# Recognizing a mixed-charge surface on an ArsR-type domain

Acidic and basic side chains lie close together at this site, interspersed with exposed backbone and a few nonpolar groups. A binder must pay for displacing water from them, and any charge it brings may meet both partners and rivals. The target is an HTH arsR-type domain-containing protein from unclassified Halobacteriales, and the binder is a nanobody.

Target: MRTVEYAGDRYLLLKRSTDASLVRDPETGDTRHLPTEELSATGDPPLSVAAGRVPEPARRLVSAVDSPTALGLLVELDERGPLAVRTVLGDTELCESDLHGLVGDLRVAGLVAETDVAGERGYRLTDTGRVGLRTLTG

Starting nanobody: QVQLVESGGGLVQVGGSLRLSCVVSGSISSDDSIGWYRQAPGKRREMVADILSSGILYYAGSVKGRFTISRDNAKKTSYLQMNNVKPEDTGVYYCRLYSEESYWGQGTQVTVSS

In silico complex, binder last:
């Protein structure tokens, strides 16, 4: 399976044939035949292109969340809004270093940002985090 | 210092329409997210519609195509237009501002009658 381009759009090449090749649209999953001589290789990794079936905010969330605790924090930040570090620590049995480690990956992925909560350090969901989570929950 | 006040709730017949308003007092940014939530008796509060900080509109599946959220930044007001209402739309509707903290209004009751 290789990634090809046709008329500016990317496809997954399923079967190359002399005149018309079978491709799959990575976003819709639909298959079609396209003129073989109008296809060009792109070099993009085909599994990364295939992941395009999933909306980007949800892809980012799935790649950044490695535990039920991290996912639960995202849910709480969506349900309750921004939360102070002290509030999260008081509600969850996490120690401060565990919280910073857990949040670090979420921040790098752009799902969570630091914010001021009533004069205290806290965390909030970004728009990406909110859309990603809501794509998964329904 | 930020306060949200909902209005426009009341009794509406099934299939009818109702428009809710949420006026924000105090300092707000056009980048703040504002949305509407609802809570039916014995159920959890749920998101109905949001205007995200980017301006993208997001709707719960149960109301998509029937409800429309909007905002008027000059008036610091968000609107929820509820069309083709159903009995399951009955509940208290809350305006929410997602800013440096989460701010909530007091709620306005919507009751859908047959």
């Amino acid at each position: 399976m290789r990634t090809v381009e046709y008329a500016g759009d990317r496809y997954l090449l399923l079967k190359r044939s002399t005149d018309a090749s079978l491709v799959r649209d990575p976003e819709t999953g639909d298959t079609r035949h396209l003129p073989t001589e109008e296809l060009s290789a792109t070099g993009d990794p085909p599994l990364s292109v295939a992941a395009g079936r999933v909306p980007e905010p949800a892809r980012r969330l799935v790649s950044a969340v490695d535990s039920p605790t991290a996912l639960g924090l995202l849910v709480e930040l969506d349900e309750r809004g921004p939360l102070a570090v002290r509030t999260v620590l008081g509600d969850t049995e996490l120690c401060e270093s565990d919280l910073h480690g857990l949040v670090g990956d979420l921040r790098v992925a752009g799902l969570v940002a630091e914010t001021d909560v009533a004069g205290e350090r806290g965390y909030r969901l970004t728009d990406t985090g909110r859309v990603g989570l809501r794509t998964l929950t329904g | 210092q930020v306060q949200l006040v909902e209005s426009g709730g009341g009794l509406v017949q099934v299939g009818g329409s109702l428009r809710l308003s949420c006026v924000v007092s105090g300092s707000i940014s056009s980048d703040d997210s504002i949305g509407w939530y609802r809570q039916a008796p014995g159920k959890r509060r749920e998101m109905v519609a949001d205007i995200l900080s980017s301006g993208i509109l997001y709707y719960a599946g149960s109301v998509k195509g029937r409800f429309t959220i909007s905002r008027d930044n000059a008036k610091k007001t968000s609107y929820l237009q509820m069309n083709n209402v159903k009995p399951e739309d009955t509940g208290v509707y809350y305006c929410r501002l997602y800013s440096e903290e989460s701010y909530w209004g007091q709620g306005t009751q919507v009751t859908v009658s047959s």

Structures and outcomes alike come from computation, not from experiment. Residues are numbered sequentially along each chain, without an antibody numbering scheme. Each round mutates the nanobody and is compared with the baseline, the best design so far.

## Round 1: S54P, Y58M, Y98E, E100G

In CDR2, S54 hydrogen-bonds to target D127, and Y58 lies against target R134, bonding to its backbone. In CDR3, Y98 bonds to the target backbone at L77 and L125 and rests on G81, P82, R124 and R130, while E100 only grazes the surface.

With all four replaced, the modelled interaction gets much weaker, and no reliable pose emerges. Losing the broadly engaged Y98 ring is one plausible cause, but the mutations cannot be separated.

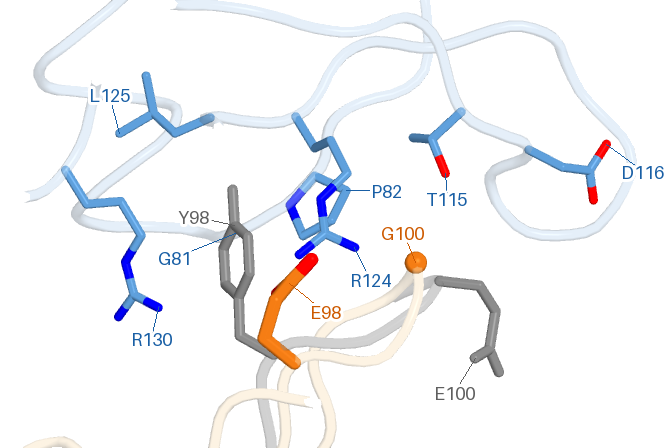
Y98E and E100G overlaid on the baseline pose near target P82, D116, R124 and R130, with old side chains gray, new ones orange and target residues blue. Throughout, dashed lines are the polar contacts of just the one model drawn; the text follows the consensus of the predictions, so the two can differ.

## Round 2: S99G

CDR3 residue S99 forms a backbone hydrogen bond to target R124. The mutation is predicted to be damaging, and the pose becomes uncertain. Glycine could make the same bond, so the contacts do not explain the result.

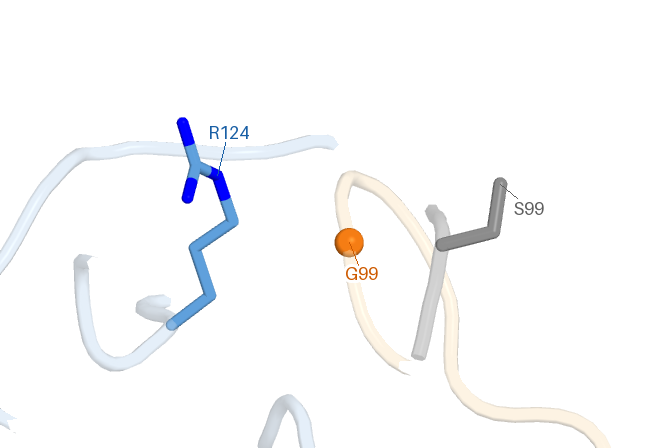
S99G beside target R124.

## Round 3: I56T

I56, in CDR2, has no lasting contact with the target. The modelled interaction nevertheless gets far weaker, with no dependable placement. No lost contact accounts for this.

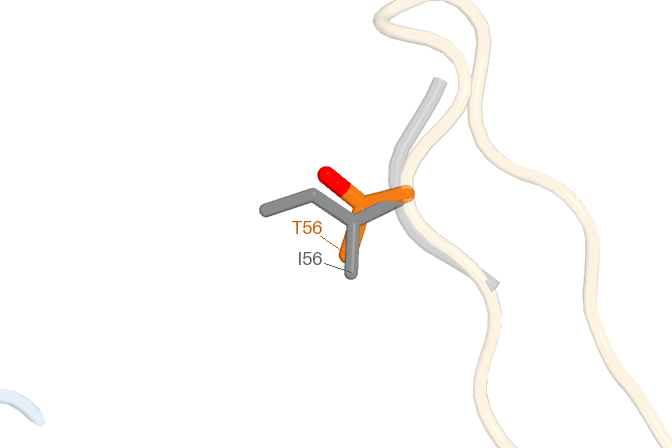
I56T overlaid on the baseline pose, with no target residue near enough to draw.

## Round 4: D50Y

D50 of CDR2 forms salt bridges with target R130 and R134. Tyrosine here is predicted to be severely damaging and leaves the complex poorly defined. A bulky, neutral ring probably cannot replace a compact carboxylate between two arginines.

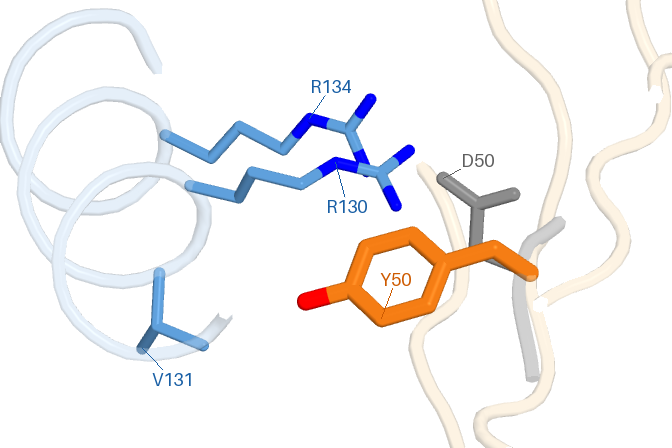
D50Y overlaid on the baseline pose near target R130, V131 and R134.

## Round 5: Y58L, S99G, E100D, E101G

Y58 engages target R134 and S99 bonds to R124. E100 and E101 merely brush the region around target P82.

The modelled interaction gets stronger, and this design becomes the baseline. L58 settles against target V131, a natural nonpolar partner, and binder L52 gains contact with D127. G99 keeps the bond to R124, while D100 and G101 remain peripheral. Binder D50 loses its bridge to R134. No single mutation can take the credit, and S99G, unfavorable alone, is carried forward in this company.

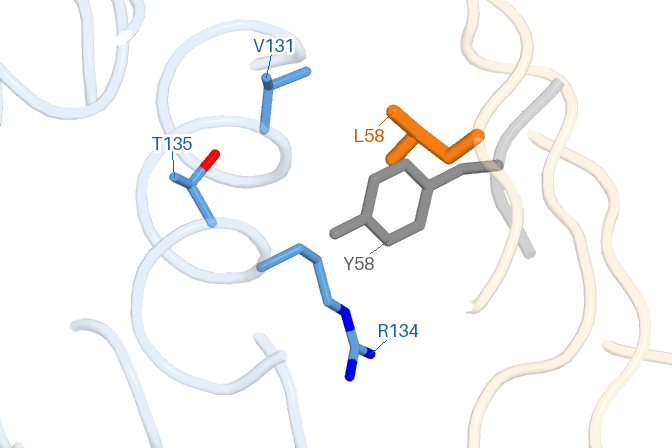
Y58L near target V131, R134 and T135.

## Round 6: S53K, L58K, Y98R, G99A

S53 hydrogen-bonds to target D127, L58 touches V131, Y98 spans the patch from G81 to R130, and G99 bonds to R124. A much weaker modelled interaction follows, without a trustworthy pose. Three new cations facing the target's arginines may be repelled, although removal of the Y98 ring could matter as much.

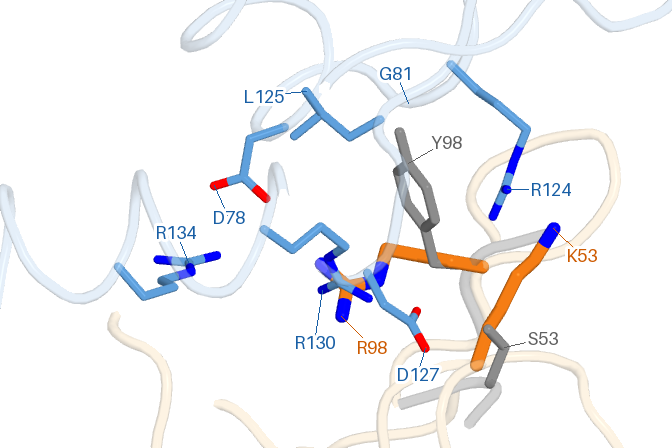
Y98R and S53K overlaid on the baseline pose near target D78, R124, D127 and R130.

## Round 7: L52R

L52 of CDR2 rests against target D127. The substitution is predicted to be highly damaging, and no clear binding mode remains. Arginine might seem a match for that aspartate, but repulsion from nearby target R130 probably outweighs the attraction.

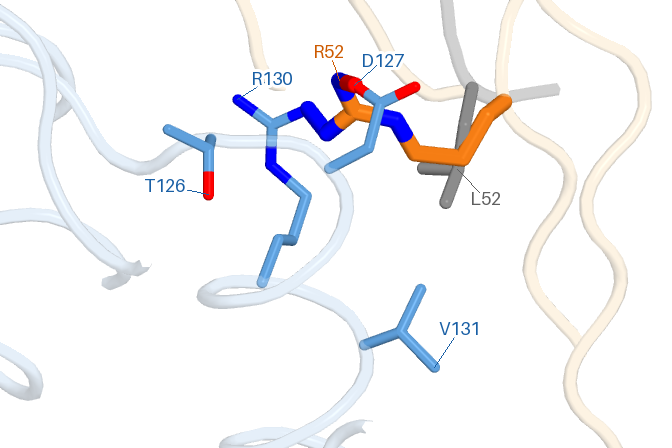
L52R near target T126, D127, R130 and V131.

## Round 8: S33R, S53N, L58S, G99A

S33, in CDR1, hydrogen-bonds to target R130. S53 bonds to D127, L58 meets V131, and G99 bonds to R124. Together these mutations make the modelled interaction far weaker and the placement unreliable. Another arginine near R130 is a suspect, though nothing isolates it.

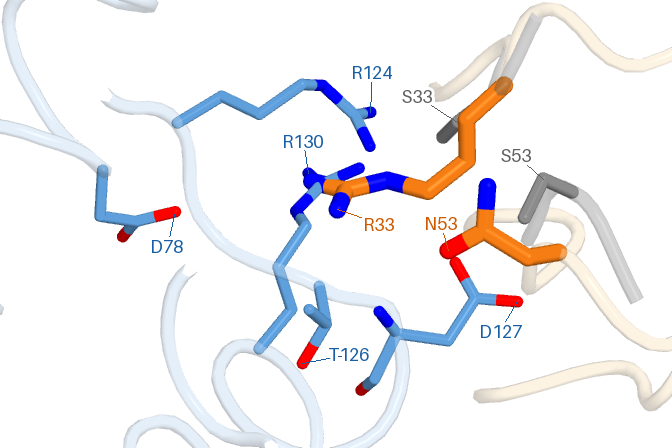
S53N and S33R overlaid on the baseline pose near target D78, D127 and R130.

## Round 9: R96L

R96 of CDR3 hydrogen-bonds to the backbone of target D78, but sits close to the like charges of R130 and R134.

Leucine is predicted to be advantageous and joins the baseline. The nanobody shifts, and L96 lies against target P82. In the framework, Y37 now rests on target R80 and G81, and R44 forms a salt bridge with E76. The binder gives up the S33 bond to R130, the Y37 bond to R134 and the L58 contact with V131. Relief of repulsion, together with a nonpolar match to proline, probably outweighs these losses.

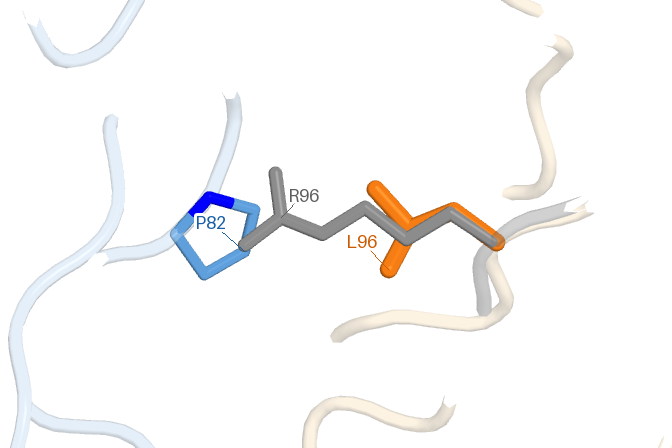
R96L beside target P82, with the previous binder overlaid on the new pose.

## Round 10: L52Y

L52 now lies against both D127 and R130 of the target. With tyrosine, the modelled interaction gets weaker. Y52 adds contact with T126 and a hydrogen bond to R130, but binder Y98 loses its own bond to R130 and its contact with P82. S54 also loses its backbone bond to D127. The larger ring seems to make its contacts at its neighbors' expense.

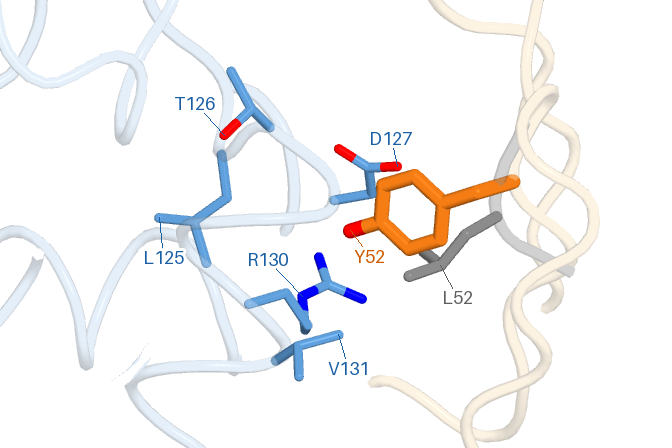
L52Y near target T126, D127, R130 and V131.

## Round 11: S53Y, D100Y, G101N, S102A

S53 bonds to target D127. D100 and S102 bond through their backbones to the target strand at T115 and D116, which G101 only skims. S102 also touches P82 and offers its hydroxyl to T115.

The set is predicted to be tolerated, but without a gain the baseline stays. Y53 leans on D127, and N101 remains peripheral. Y100 keeps both backbone bonds, while A102 retains P82 and D116 but loses its bonds to T115. Main-chain pairing probably explains why side chains can vary here.

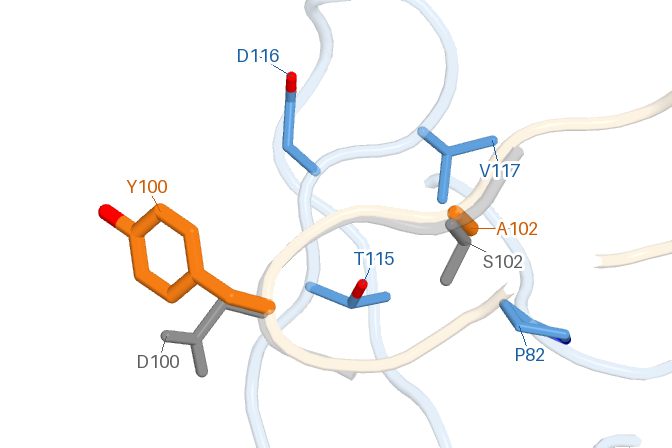
S102A and D100Y near target P82, T115, D116 and V117.

## Round 12: L52I, I56L, L58F, G99Y

L52 contacts target D127 and R130, I56 grazes V131, L58 rests on R130, and G99 makes backbone bonds to T115 and R124.

This combination is predicted to be damaging. F58 reaches V131 and R134, and L56 stays marginal, but I52 loses R130 and Y99 scarcely meets R124. Binder S54 also releases D127. The lost hydrogen bonds may explain the decline, though new ones form elsewhere.

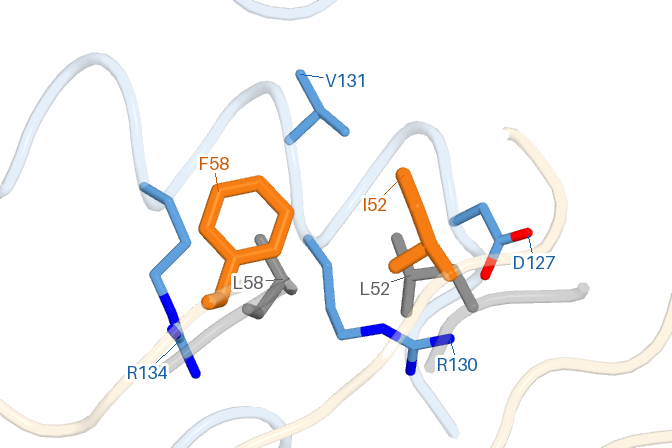
L52I and L58F near target D127, R130, V131 and R134.

## Round 13: L52M, I56D, L58I, G101R

L52 and L58 both touch target R130, with L52 also on D127. I56 and G101 sit at the fringe of the interface.

The modelled interaction is essentially unchanged, so the baseline stands. M52 extends to V131, I58 adds R134, and R101 forms a salt bridge with D116, while D56 has no lasting partner. These gains may be offset by lost contacts from binder M47, S54 and Y98.

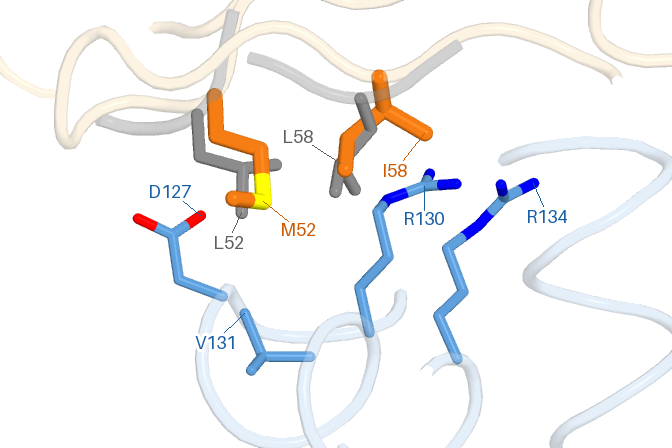
L52M and L58I near target D127, R130, V131 and R134.

## Round 14: S53T

S53 hydrogen-bonds to target D127. Threonine is predicted to be tolerated, with no benefit, and is not carried forward. It keeps that bond and adds one through its backbone, while binder S54 loses one to the same aspartate, apparently an even trade.

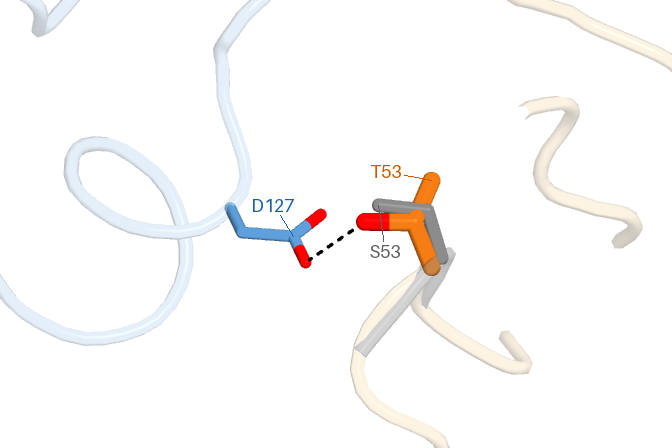
S53T beside target D127.

## Round 15: S102Y

S102 sits against target P82 and bonds to T115 and D116. The modelled interaction gets much weaker, and the pose is no longer credible. Since alanine was accepted in round 11, crowding by the ring is a likelier cause than loss of the serine hydroxyl.

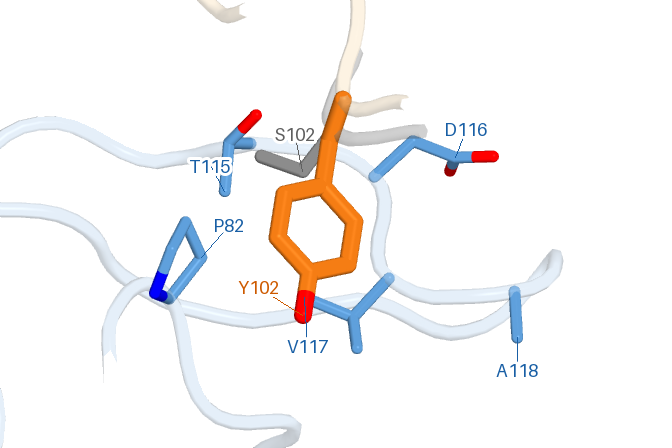
S102Y near target P82, T115, D116, V117 and A118.

## What the target asks of a binder

The best design comes from round 9 and carries Y58L, R96L, S99G, E100D and E101G. Its modelled interaction is far stronger than that of the starting nanobody, although the interface is predicted with only moderate confidence.

Final nanobody: QVQLVESGGGLVQVGGSLRLSCVVSGSISSDDSIGWYRQAPGKRREMVADILSSGILLYAGSVKGRFTISRDNAKKTSYLQMNNVKPEDTGVYYCLLYGDGSYWGQGTQVTVSS

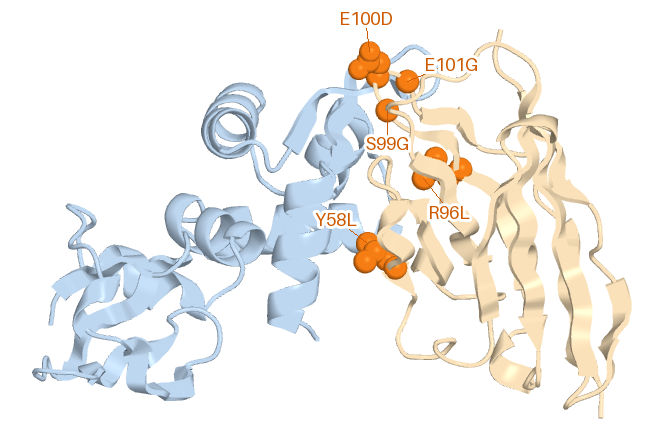
The final complex, with the target pale blue, the binder pale orange and the side chains that differ from the start as orange spheres.

Around target R130, the predictions favor a carboxylate at binder position 50 and medium-sized nonpolar side chains at 52 and 58. Hydroxyls at 53 and 54 suit target D127, though 53 accepts alternatives. Target P82 is met by leucine at 96 and tyrosine at 98, a ring replaced only in combinations that fared badly.

Along the target strand, backbone bonds from binder positions 99, 100 and 102 carry the contact. Glycine serves at 99 in this setting, 102 appears to need a small residue, and 100 and 101 are permissive. Framework residues Y37, R44, R45 and M47 engage the target between E76 and G81, but their importance is untested.

The predictions argue against positive charge near target R130 and R134, against tyrosine at binder positions 50, 52 and 102, and against assuming that a residue without contacts, such as I56, is free to change.